# Side-chain changes in an antibody against a yeast Myb-like domain

The target is the Myb-like domain of the negative RAS protein regulator protein from Saccharomyces cerevisiae.

Target sequence: SARQIRKKWKEPEDIAFITTIMNNSQLLTFVEYFKPMKNFWKKISKILFQQYGYERNSRQCHDRFKVLY

Starting antibody Fv, with heavy (HC) and light (LC) chains each numbered sequentially: VH: EVQLVQSGAEVKKPGESLKISCKGSGYNFTYHVHGWVRQMPGKGLEWMGLIYPDEDFIEYSPSFQGQVTISADKSITTAYLQWSSLKASDTAMYYCARTNENMSLSYASWGQGTLVTVSS VL: DIVMTQTPLSSPVTLGQPASISCRSSQSLVFFFGKINLSWLQQRPGQPPRLLIYEASNRFSGVPDRFSGSGAGTDFTLKISRVEAEDVGVYYCMQSRRPPFTFGGGTKVEIK

Modelled complex:
């Protein structure tokens, strides 16, 4: 099958993501221990799209959080 | 106005079951963390655990794991704390509390407390 | 578990004079974006706890400005600049950095 092309996270997108996380932070101490928080990541994904226009699904958001933290 | 209204005082005997409640109003119950805190007579505060209804997520303090059950009913915006078999040492005041977003899991709103007395 | 050590156990204070309460955590409470997961609660006699300070230094809504919090990492202080009669009660620090969340042992503030 064709290889999927991953969109790289650039600095303006990382800033938007970090800002979104800062404003929706009540579960982050539990995310640190890899607790499943699927609805949280759906919310982050939705805000990224609605407020900034970035298209990242919930899994991509969770994976990026793990990279940055 | 945010309110957390707890069920009334209880007088029980050892071995009896009990379920106490905390009804939240004035906010979206589903999207807030609710914790339970015990205060034994003349003593300090002890964190028992929390529930986050949107994720069906419950975390217990190891000190209370297996001794109580935390639950919630989103349809009536109510959190619960229950015992299957009370002991005299469960005599205490029990508070529910709710976090606000972006306050690092600080308990910004508190219920009035439910006094539970367990005696023979 | 993160242990919260609170001193003094009792703080008798003359009306209008300052009070200072110390809280030390066994581990750093610093988290995401440098936020500090430390709060201060006040429990007046016969009442439920009430939030005073969140994130070590932010006054919660409706809390008088005579209350201030400070500190970093593991050492935190709550100050009351001029104690009033309504400030009588027990003050607790609480960490929310790592479950189980834990409280300090409490400091009783009373008028002498």
């Amino acid at each position: 099958s064709a290889r999927q092309i991953r969109k790289k996270w650039k600095e303006p997108e990382d800033i938007a993501f970090i800002t979104t996380i800062m404003n929706n932070s009540q579960l982050l101490t539990f995310v640190e221990y890899f607790k499943p928080m699927k609805n949280f990541w759906k919310k982050i994904s939705k805000i990224l799209f609605q407020q900034y226009g970035y298209e990242r699904n919930s899994r991509q958001c969770h994976d990026r959080f793990k990279v940055l933290y | 106005e945010v309110q957390l209204v707890q069920s009334g005082a209880e007088v029980k005997k050892p071995g009896e079951s009990l379920k106490i409640s905390c009804k939240g109003s004035g906010y979206n119950f589903t999207y807030h963390v609710h914790g339970w805190v015990r205060q034994m007579p003349g003593k300090g505060l002890e964190w028992m655990g929390l529930i986050y209804p949107d994720e069906d997520f419950i975390e217990y303090s190891p000190s209370f794991q297996g001794q109580v059950t935390i639950s919630a009913d989103k349809s009536i915006t109510t959190a619960y704390l229950q015992w299957s078999s009370l002991k005299a040492s469960d005599t205490a005041m029990y508070y529910c509390a709710r976090t606000n977003e972006n306050m690092s899991l600080s308990y910004a709103s508190w219920g009035q407390g439910t006094l539970v007395t367990v005696s023979s | 578990d993160i242990v919260m050590t609170q001193t003094p156990l009792s703080s008798p204070v003359t009306l209008g004079q300052p009070a200072s309460i110390s809280c030390r955590s066994s581990q750093s409470l610093v988290f995401f974006f440098g936020k500090i997961n430390l709060s201060w609660l006040q429990q007046r006699p016969g009442q439920p706890p009430r939030l005073l300070i969140y994130e070590a230094s932010n006054r919660f809504s409706g809390v008088p400005d005579r209350f201030s919090g400070s500190g970093a990492g593991t050492d935190f202080t709550l100050k009351i600049s001029r104690v009033e009669a309504e400030d009588v009660g027990v003050y607790y620090c609480m960490q929310s950095r790592r479950p189980p969340f834990t409280f300090g042992g409490g400091t009783k503030v009373e008028i002498k």

All structures and outcomes here are computational predictions, judged at the interface rather than measured.

## 1. HC T99Y/E101Q

In CDR-H3, HC T99 hydrogen-bonds to target Q26, and HC E101 forms a salt bridge with target K43. The predicted effect of T99Y/E101Q is a decrease in binding. The candidate cannot be placed reliably on the target, so we cannot tell whether the added bulk or the lost charge is responsible.

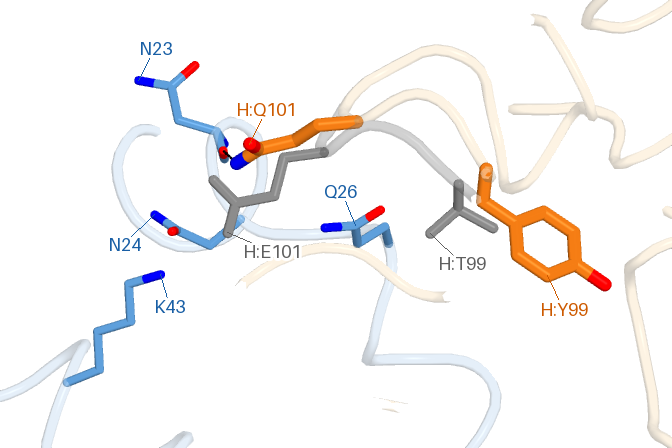
HC T99Y/E101Q near target N23, N24, Q26 and K43, with old side chains gray, new ones orange and target residues blue. Only one of the repeated predictions is pictured each time, with dashes for its possible hydrogen bonds; the description keeps to bonds found in a majority of the models.

## 2. HC F57Y

HC F57, in CDR-H2, lies against target F30, K35 and M37. Swapping in tyrosine is predicted to leave an equally good binder, so the starting design stays. The new ring has the same neighbours, suggesting that the hydroxyl fits but adds little in this setting.

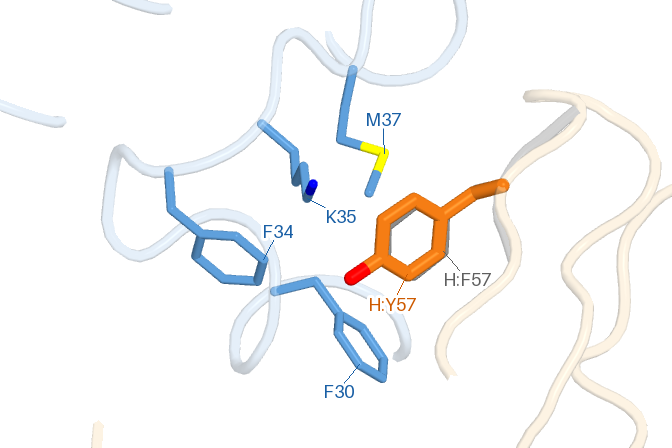
HC F57Y beside target F30, F34, K35 and M37.

## 3. HC Y52L/LC F33Y

HC Y52 in CDR-H2 touches target L27, while LC F33 in CDR-L1 meets target I18 and M22. Built from the starting design, the Y52L/F33Y candidate is modelled as neither stronger nor weaker, and is set aside. Both replacements keep their hydrophobic partners, which may be all that these contacts require.

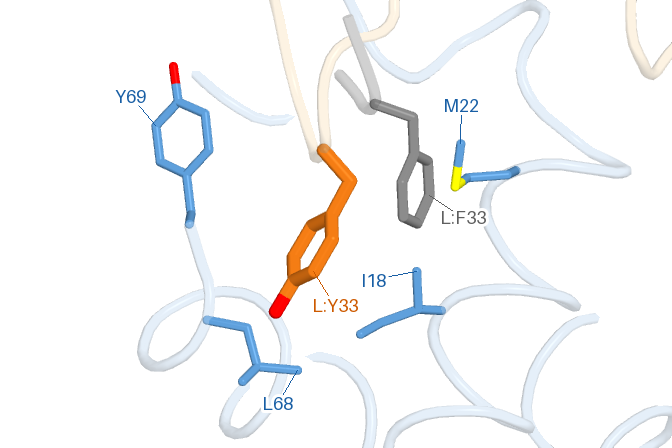
LC F33Y with target I18, M22, L68 and Y69.

## 4. HC E55Y

HC E55, in CDR-H2, rests against target M37 and N39 and hydrogen-bonds to the backbone of K38, N39 and F40. E55Y is a predicted regression from the best design so far. No trustworthy pose emerges, but the original geometry suggests a reason. Target K38 begins a helix, where exposed backbone amides suit a carboxylate, and a bulky phenol would be a poor substitute.

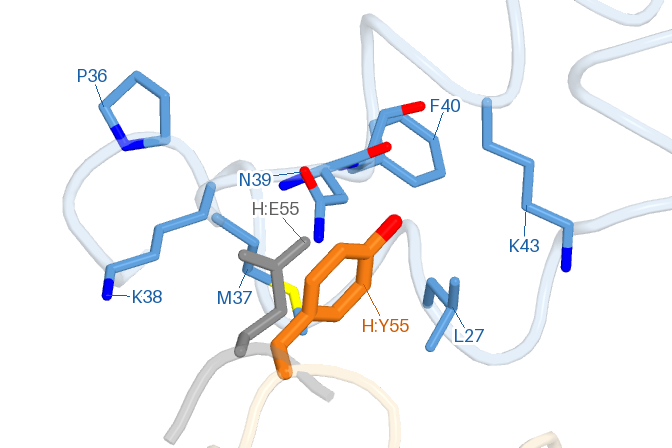
HC E55Y beside the target segment from P36 to F40, with L27 and K43.

## 5. HC L105P

HC L105, in CDR-H3, contacts target Q26, T29 and F30. Relative to the best design so far, L105P is predicted to bind better, and it is carried forward.

Proline touches only Q26, but the loop's hydrogen bonds rearrange. HC E101 and M103 gain main-chain bonds to target S25 and Q26 respectively, while HC N102 gives up bonds to target N23 and S25. Proline restricts the backbone, so it plausibly favors a loop shape that fits this helix.

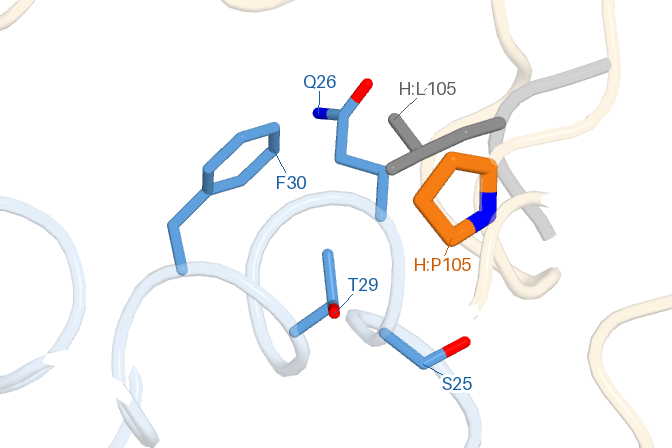
HC L105P against target S25, Q26, T29 and F30.

## 6. HC E101M

HC E101 now pairs its backbone with those of target S25 and Q26, besides bridging to target K43. By prediction, the E101M candidate probably binds the target worse, and it is dropped. Methionine keeps the backbone bonds and leans on Q26, but that may not repay the lost salt bridge.

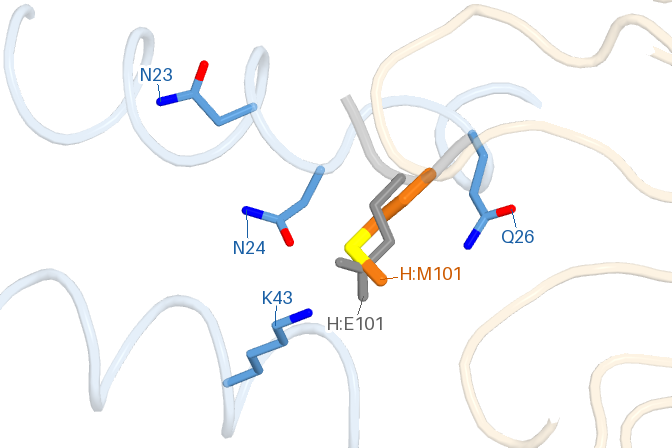
HC E101M near target N23, N24, Q26 and K43.

## 7. HC L50Y

HC L50, in CDR-H2, sits against target F30. For L50Y, the computed effect is a decrease in binding. Tyrosine keeps that contact and hydrogen-bonds to target K35, yet HC F57 loses target F30 and HC V33 loses target Q26. The larger ring seems to disturb its neighbours at a cost greater than the new bond is worth.

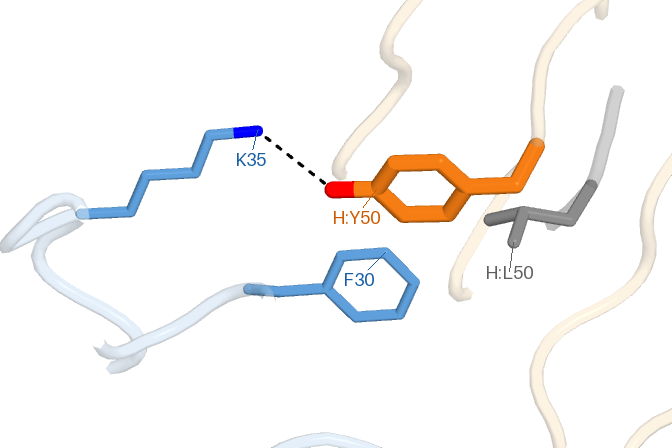
HC L50Y with target F30 and K35.

## 8. HC V33I/E101M

This candidate pairs E101M with V33I in CDR-H1. HC V33 touches target Q26 and L27 and bonds to Q26 through its backbone, while HC E101 holds target S25, Q26 and K43. Swapping in both is expected to leave binding about the same, and neither is kept.

Isoleucine reproduces valine's contacts, and methionine again trades the salt bridge for contact with Q26. Isoleucine may offset methionine's uncertain cost, though the contacts do not show how.

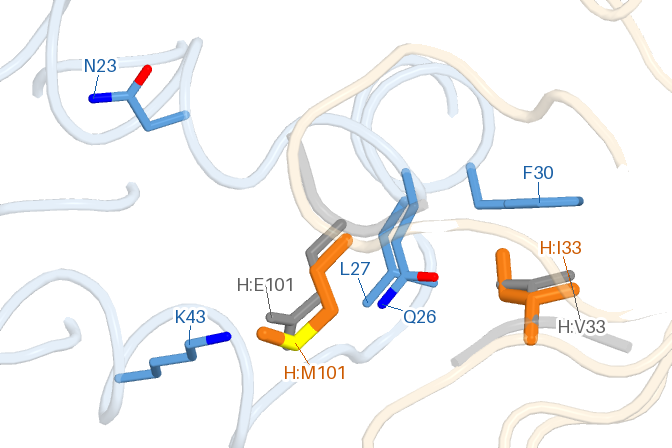
HC V33I/E101M among target N23, Q26, L27, F30 and K43.

## 9. HC N100E/LC F31D

HC N100 in CDR-H3 only grazes target Q26, whereas LC F31 in CDR-L1 lies across target L28, T29, E32 and Y69. The N100E/F31D candidate is modelled as the stronger binder and becomes the best design so far.

HC E100 remains peripheral, and LC D31 gives up the ring's contacts and puts a negative charge near target E32, so neither explains the gain directly. Nearby, however, LC F32 gains target E32, and LC F33 gains target I21 and L28. Removing one ring may let the others settle, but the two changes cannot be credited separately.

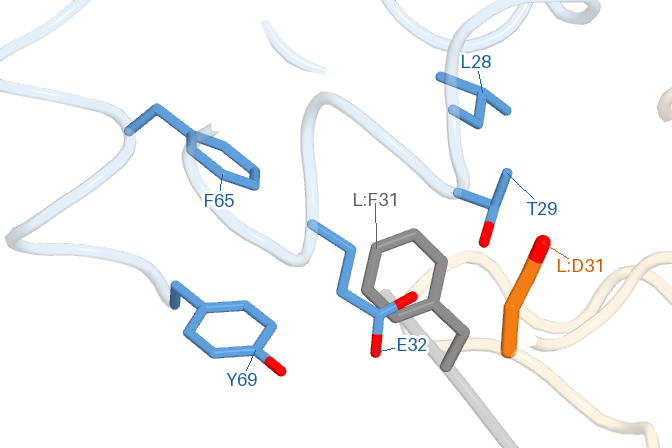
LC F31D with target L28, T29, E32, F65 and Y69.

## 10. HC Y31F/LC F32H

HC Y31, in CDR-H1, bonds through its backbone to target Q26. LC F32, in CDR-L1, nestles among target E32, F65 and Y69, with a backbone bond to E32. Y31F/F32H is a computed step back from the best design so far.

Both backbone bonds survive. Histidine keeps Y69 and bonds to the backbone of target L68, but no longer presses against E32 or F65. Lost hydrophobic contact is a likely cause, although the HC change may contribute.

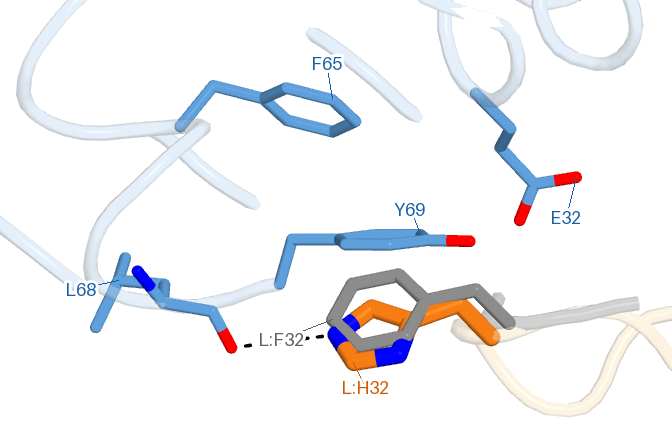
LC F32H among target E32, F65, L68 and Y69.

## 11. HC V33I

V33I now comes alone, in a design where HC V33 touches and hydrogen-bonds to target Q26. Relative to the best design so far, it is predicted to bind about the same, so valine stays. Isoleucine additionally reaches target L27 and F30, but those extra contacts apparently contribute little.

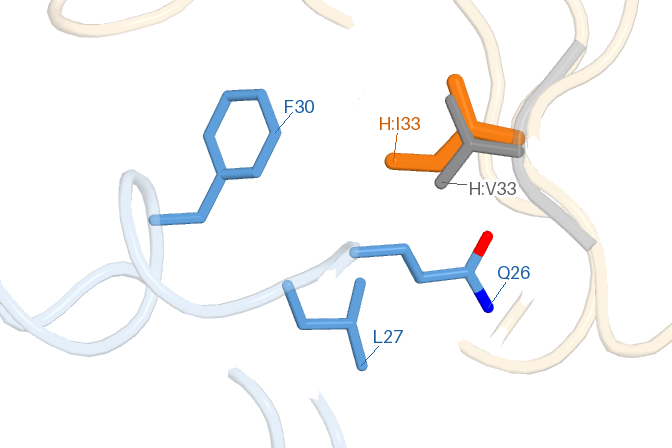
HC V33I beside target Q26, L27 and F30.

## 12. HC E55Q/F57I

HC E55 holds the target backbone from K38 to F40, and HC F57 covers target F30, K35 and M37. The E55Q/F57I candidate is predicted to bind the target far worse.

The pose shifts. Glutamine keeps bonds to N39 and F40 but loses K38, isoleucine touches only target F34, and HC D54 lets go of target N39. Removing the charge and the ring together seems to unseat CDR-H2, though their shares of the loss are unknown.

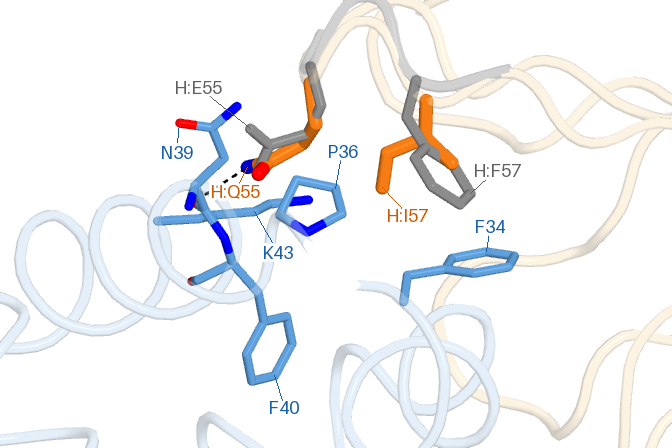
HC E55Q/F57I with target F34, P36, N39, F40 and K43, the old binder superimposed on the new pose.

## 13. LC F32R

Arginine replaces LC F32, the ring lying among target E32, F65 and Y69. The predicted effect on binding is a decrease. Arginine still lies along E32 and Y69 and bonds to the Y69 backbone, but loses F65 and the backbone bond to E32. No salt bridge forms with that glutamate, so the change likely sacrifices a good nonpolar fit for a poorly compensated charge.

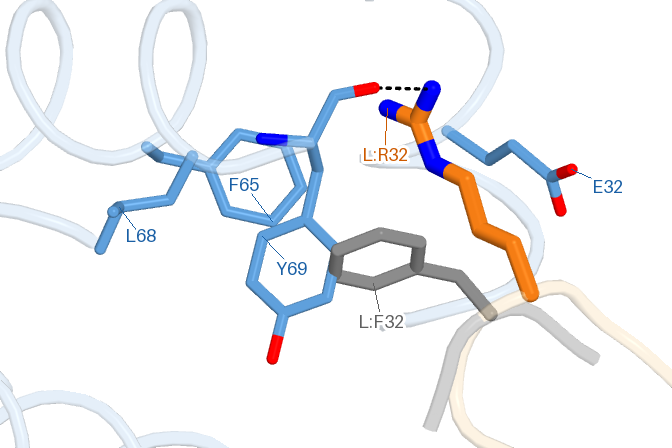
LC F32R near target E32, F65, L68 and Y69.

## 14. HC E55S/LC R98H

HC E55 spans target M37 to F40, while LC R98, in CDR-L3, touches and hydrogen-bonds to target Y33. Swapping in E55S/R98H is expected to leave a weaker binder.

Serine reaches M37 and K38 but loses the bonds to N39 and F40. Histidine keeps a hydrogen bond to Y33 without resting against it. Serine looks too short to cap the helix fully, but either change could account for the decline.

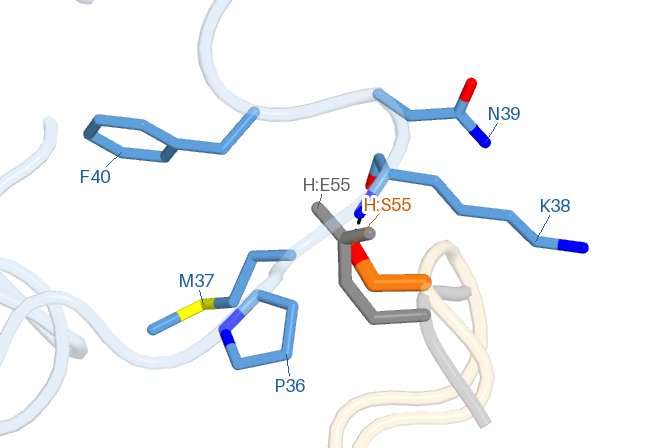
HC E55S beside target P36, M37, K38, N39 and F40.

## 15. LC F32I

F32I puts a branched aliphatic side chain where LC F32 meets target E32, F65 and Y69. Built from the best design so far, this candidate is modelled as the weaker binder.

Isoleucine keeps those neighbours and adds target L28, but the backbone bond to E32 disappears and LC F33 loses target F65. Taken with histidine and arginine, this suggests that the site favors phenylalanine's flat shape as well as its hydrophobicity.

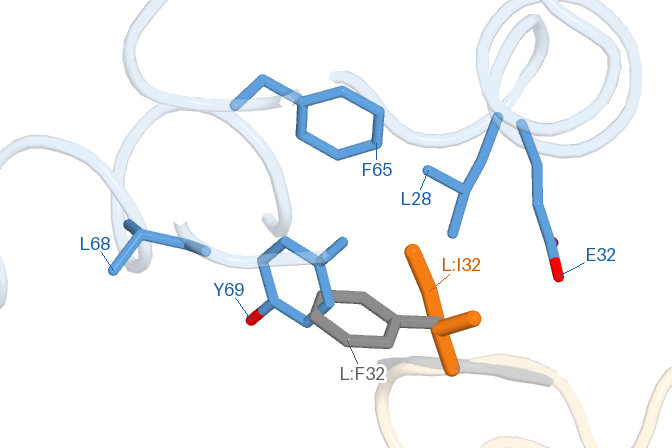
LC F32I among target L28, E32, F65, L68 and Y69.

## 16. LC F33E

LC F33 sits in a hydrophobic patch formed by target I21, M22, L28 and F65. F33E is a large predicted regression from the best design so far. Glutamate touches M22 and L28 and bonds to the M22 backbone, but loses I21 and F65. Burying a carboxylate here is probably costly, whereas the tyrosine tolerated earlier preserves an uncharged ring.

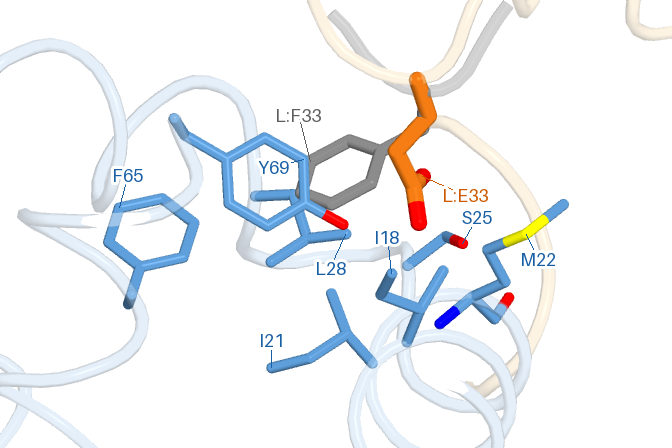
LC F33E with target I18, I21, M22, S25, L28, F65 and Y69.

## 17. HC F57Y

HC F57 still lies against target F30, K35 and M37. Relative to the best design so far, F57Y is predicted to bind slightly better, and it is kept. Tyrosine retains those contacts and adds target P36, which may explain the small gain. The same change is neutral in the starting design, so its value seems to depend on context.

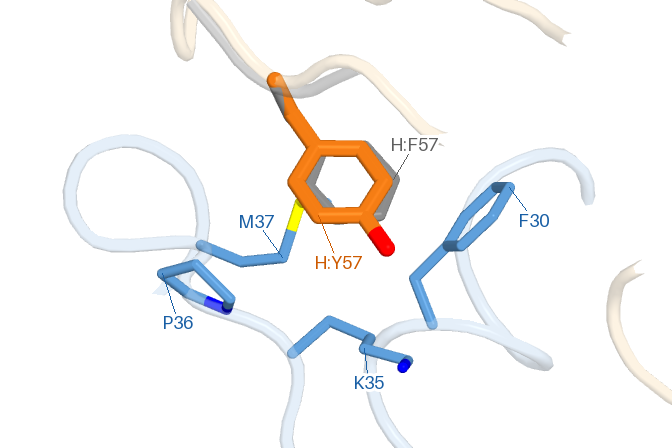
HC F57Y against target F30, K35, P36 and M37.

## 18. HC Y31D/LC R98K

HC Y31 bonds through its backbone to target Q26, and LC R98 rests on target Y33. The Y31D/R98K candidate is computed to bind the target worse. Both replacements keep those contacts, so there is no clear local explanation. Elsewhere, LC F32 loses its hold on target E32, an indirect effect that cannot be assigned to either change.

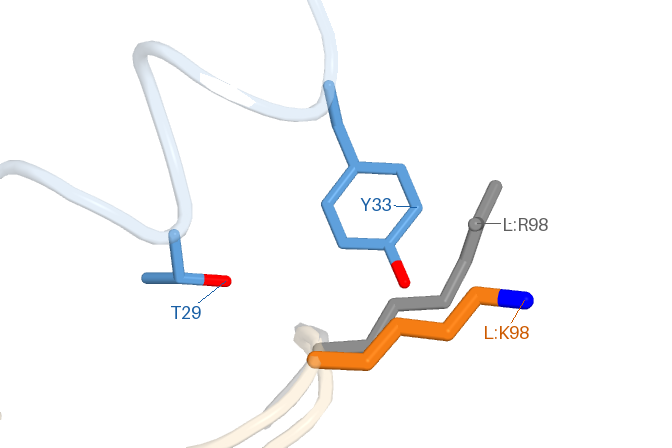
LC R98K beside target T29 and Y33.

## The resulting design and what the target favors

The best design overall carries HC F57Y/N100E/L105P and LC F31D. It is predicted to bind far better than the start, with moderate confidence in the modelled interface.

Final sequence: VH: EVQLVQSGAEVKKPGESLKISCKGSGYNFTYHVHGWVRQMPGKGLEWMGLIYPDEDYIEYSPSFQGQVTISADKSITTAYLQWSSLKASDTAMYYCARTEENMSPSYASWGQGTLVTVSS VL: DIVMTQTPLSSPVTLGQPASISCRSSQSLVDFFGKINLSWLQQRPGQPPRLLIYEASNRFSGVPDRFSGSGAGTDFTLKISRVEAEDVGVYYCMQSRRPPFTFGGGTKVEIK

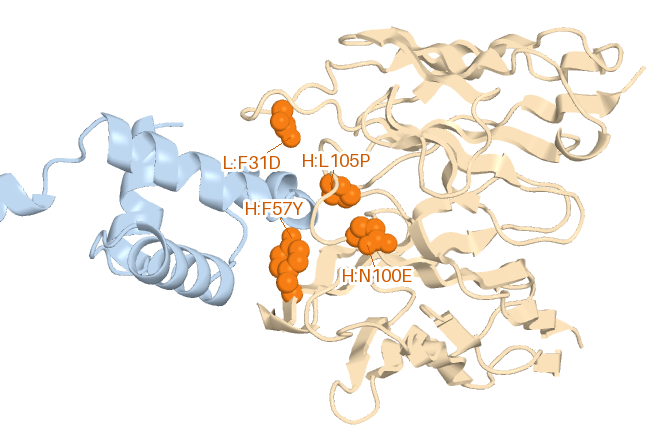
The whole final complex, with the target pale blue, the binder pale orange and side chains that differ from the start as orange spheres.

The predictions favor aromatic rings in CDR-L1, with phenylalanine at LC 32 against target F65, L68 and Y69, and an uncharged ring at LC 33 against target I21, M22 and L28. In CDR-H2, they favor glutamate at HC 55 to cap the target helix beginning at K38, and tyrosine or phenylalanine at HC 57 over the preceding loop. Proline at HC 105 appears to help the CDR-H3 backbone pair with target S25 and Q26. Glutamate at HC 101 and arginine at LC 98 are worth keeping on thinner evidence, while HC E100 and LC D31 are supported only as a pair.

The predictions argue against charge at LC 32 or 33, against a bulky ring at HC 50 or 55, and, less directly, against shortening or neutralizing HC E55. On this surface, a new contact seems useful only if the neighbouring rings and backbone bonds stay well seated.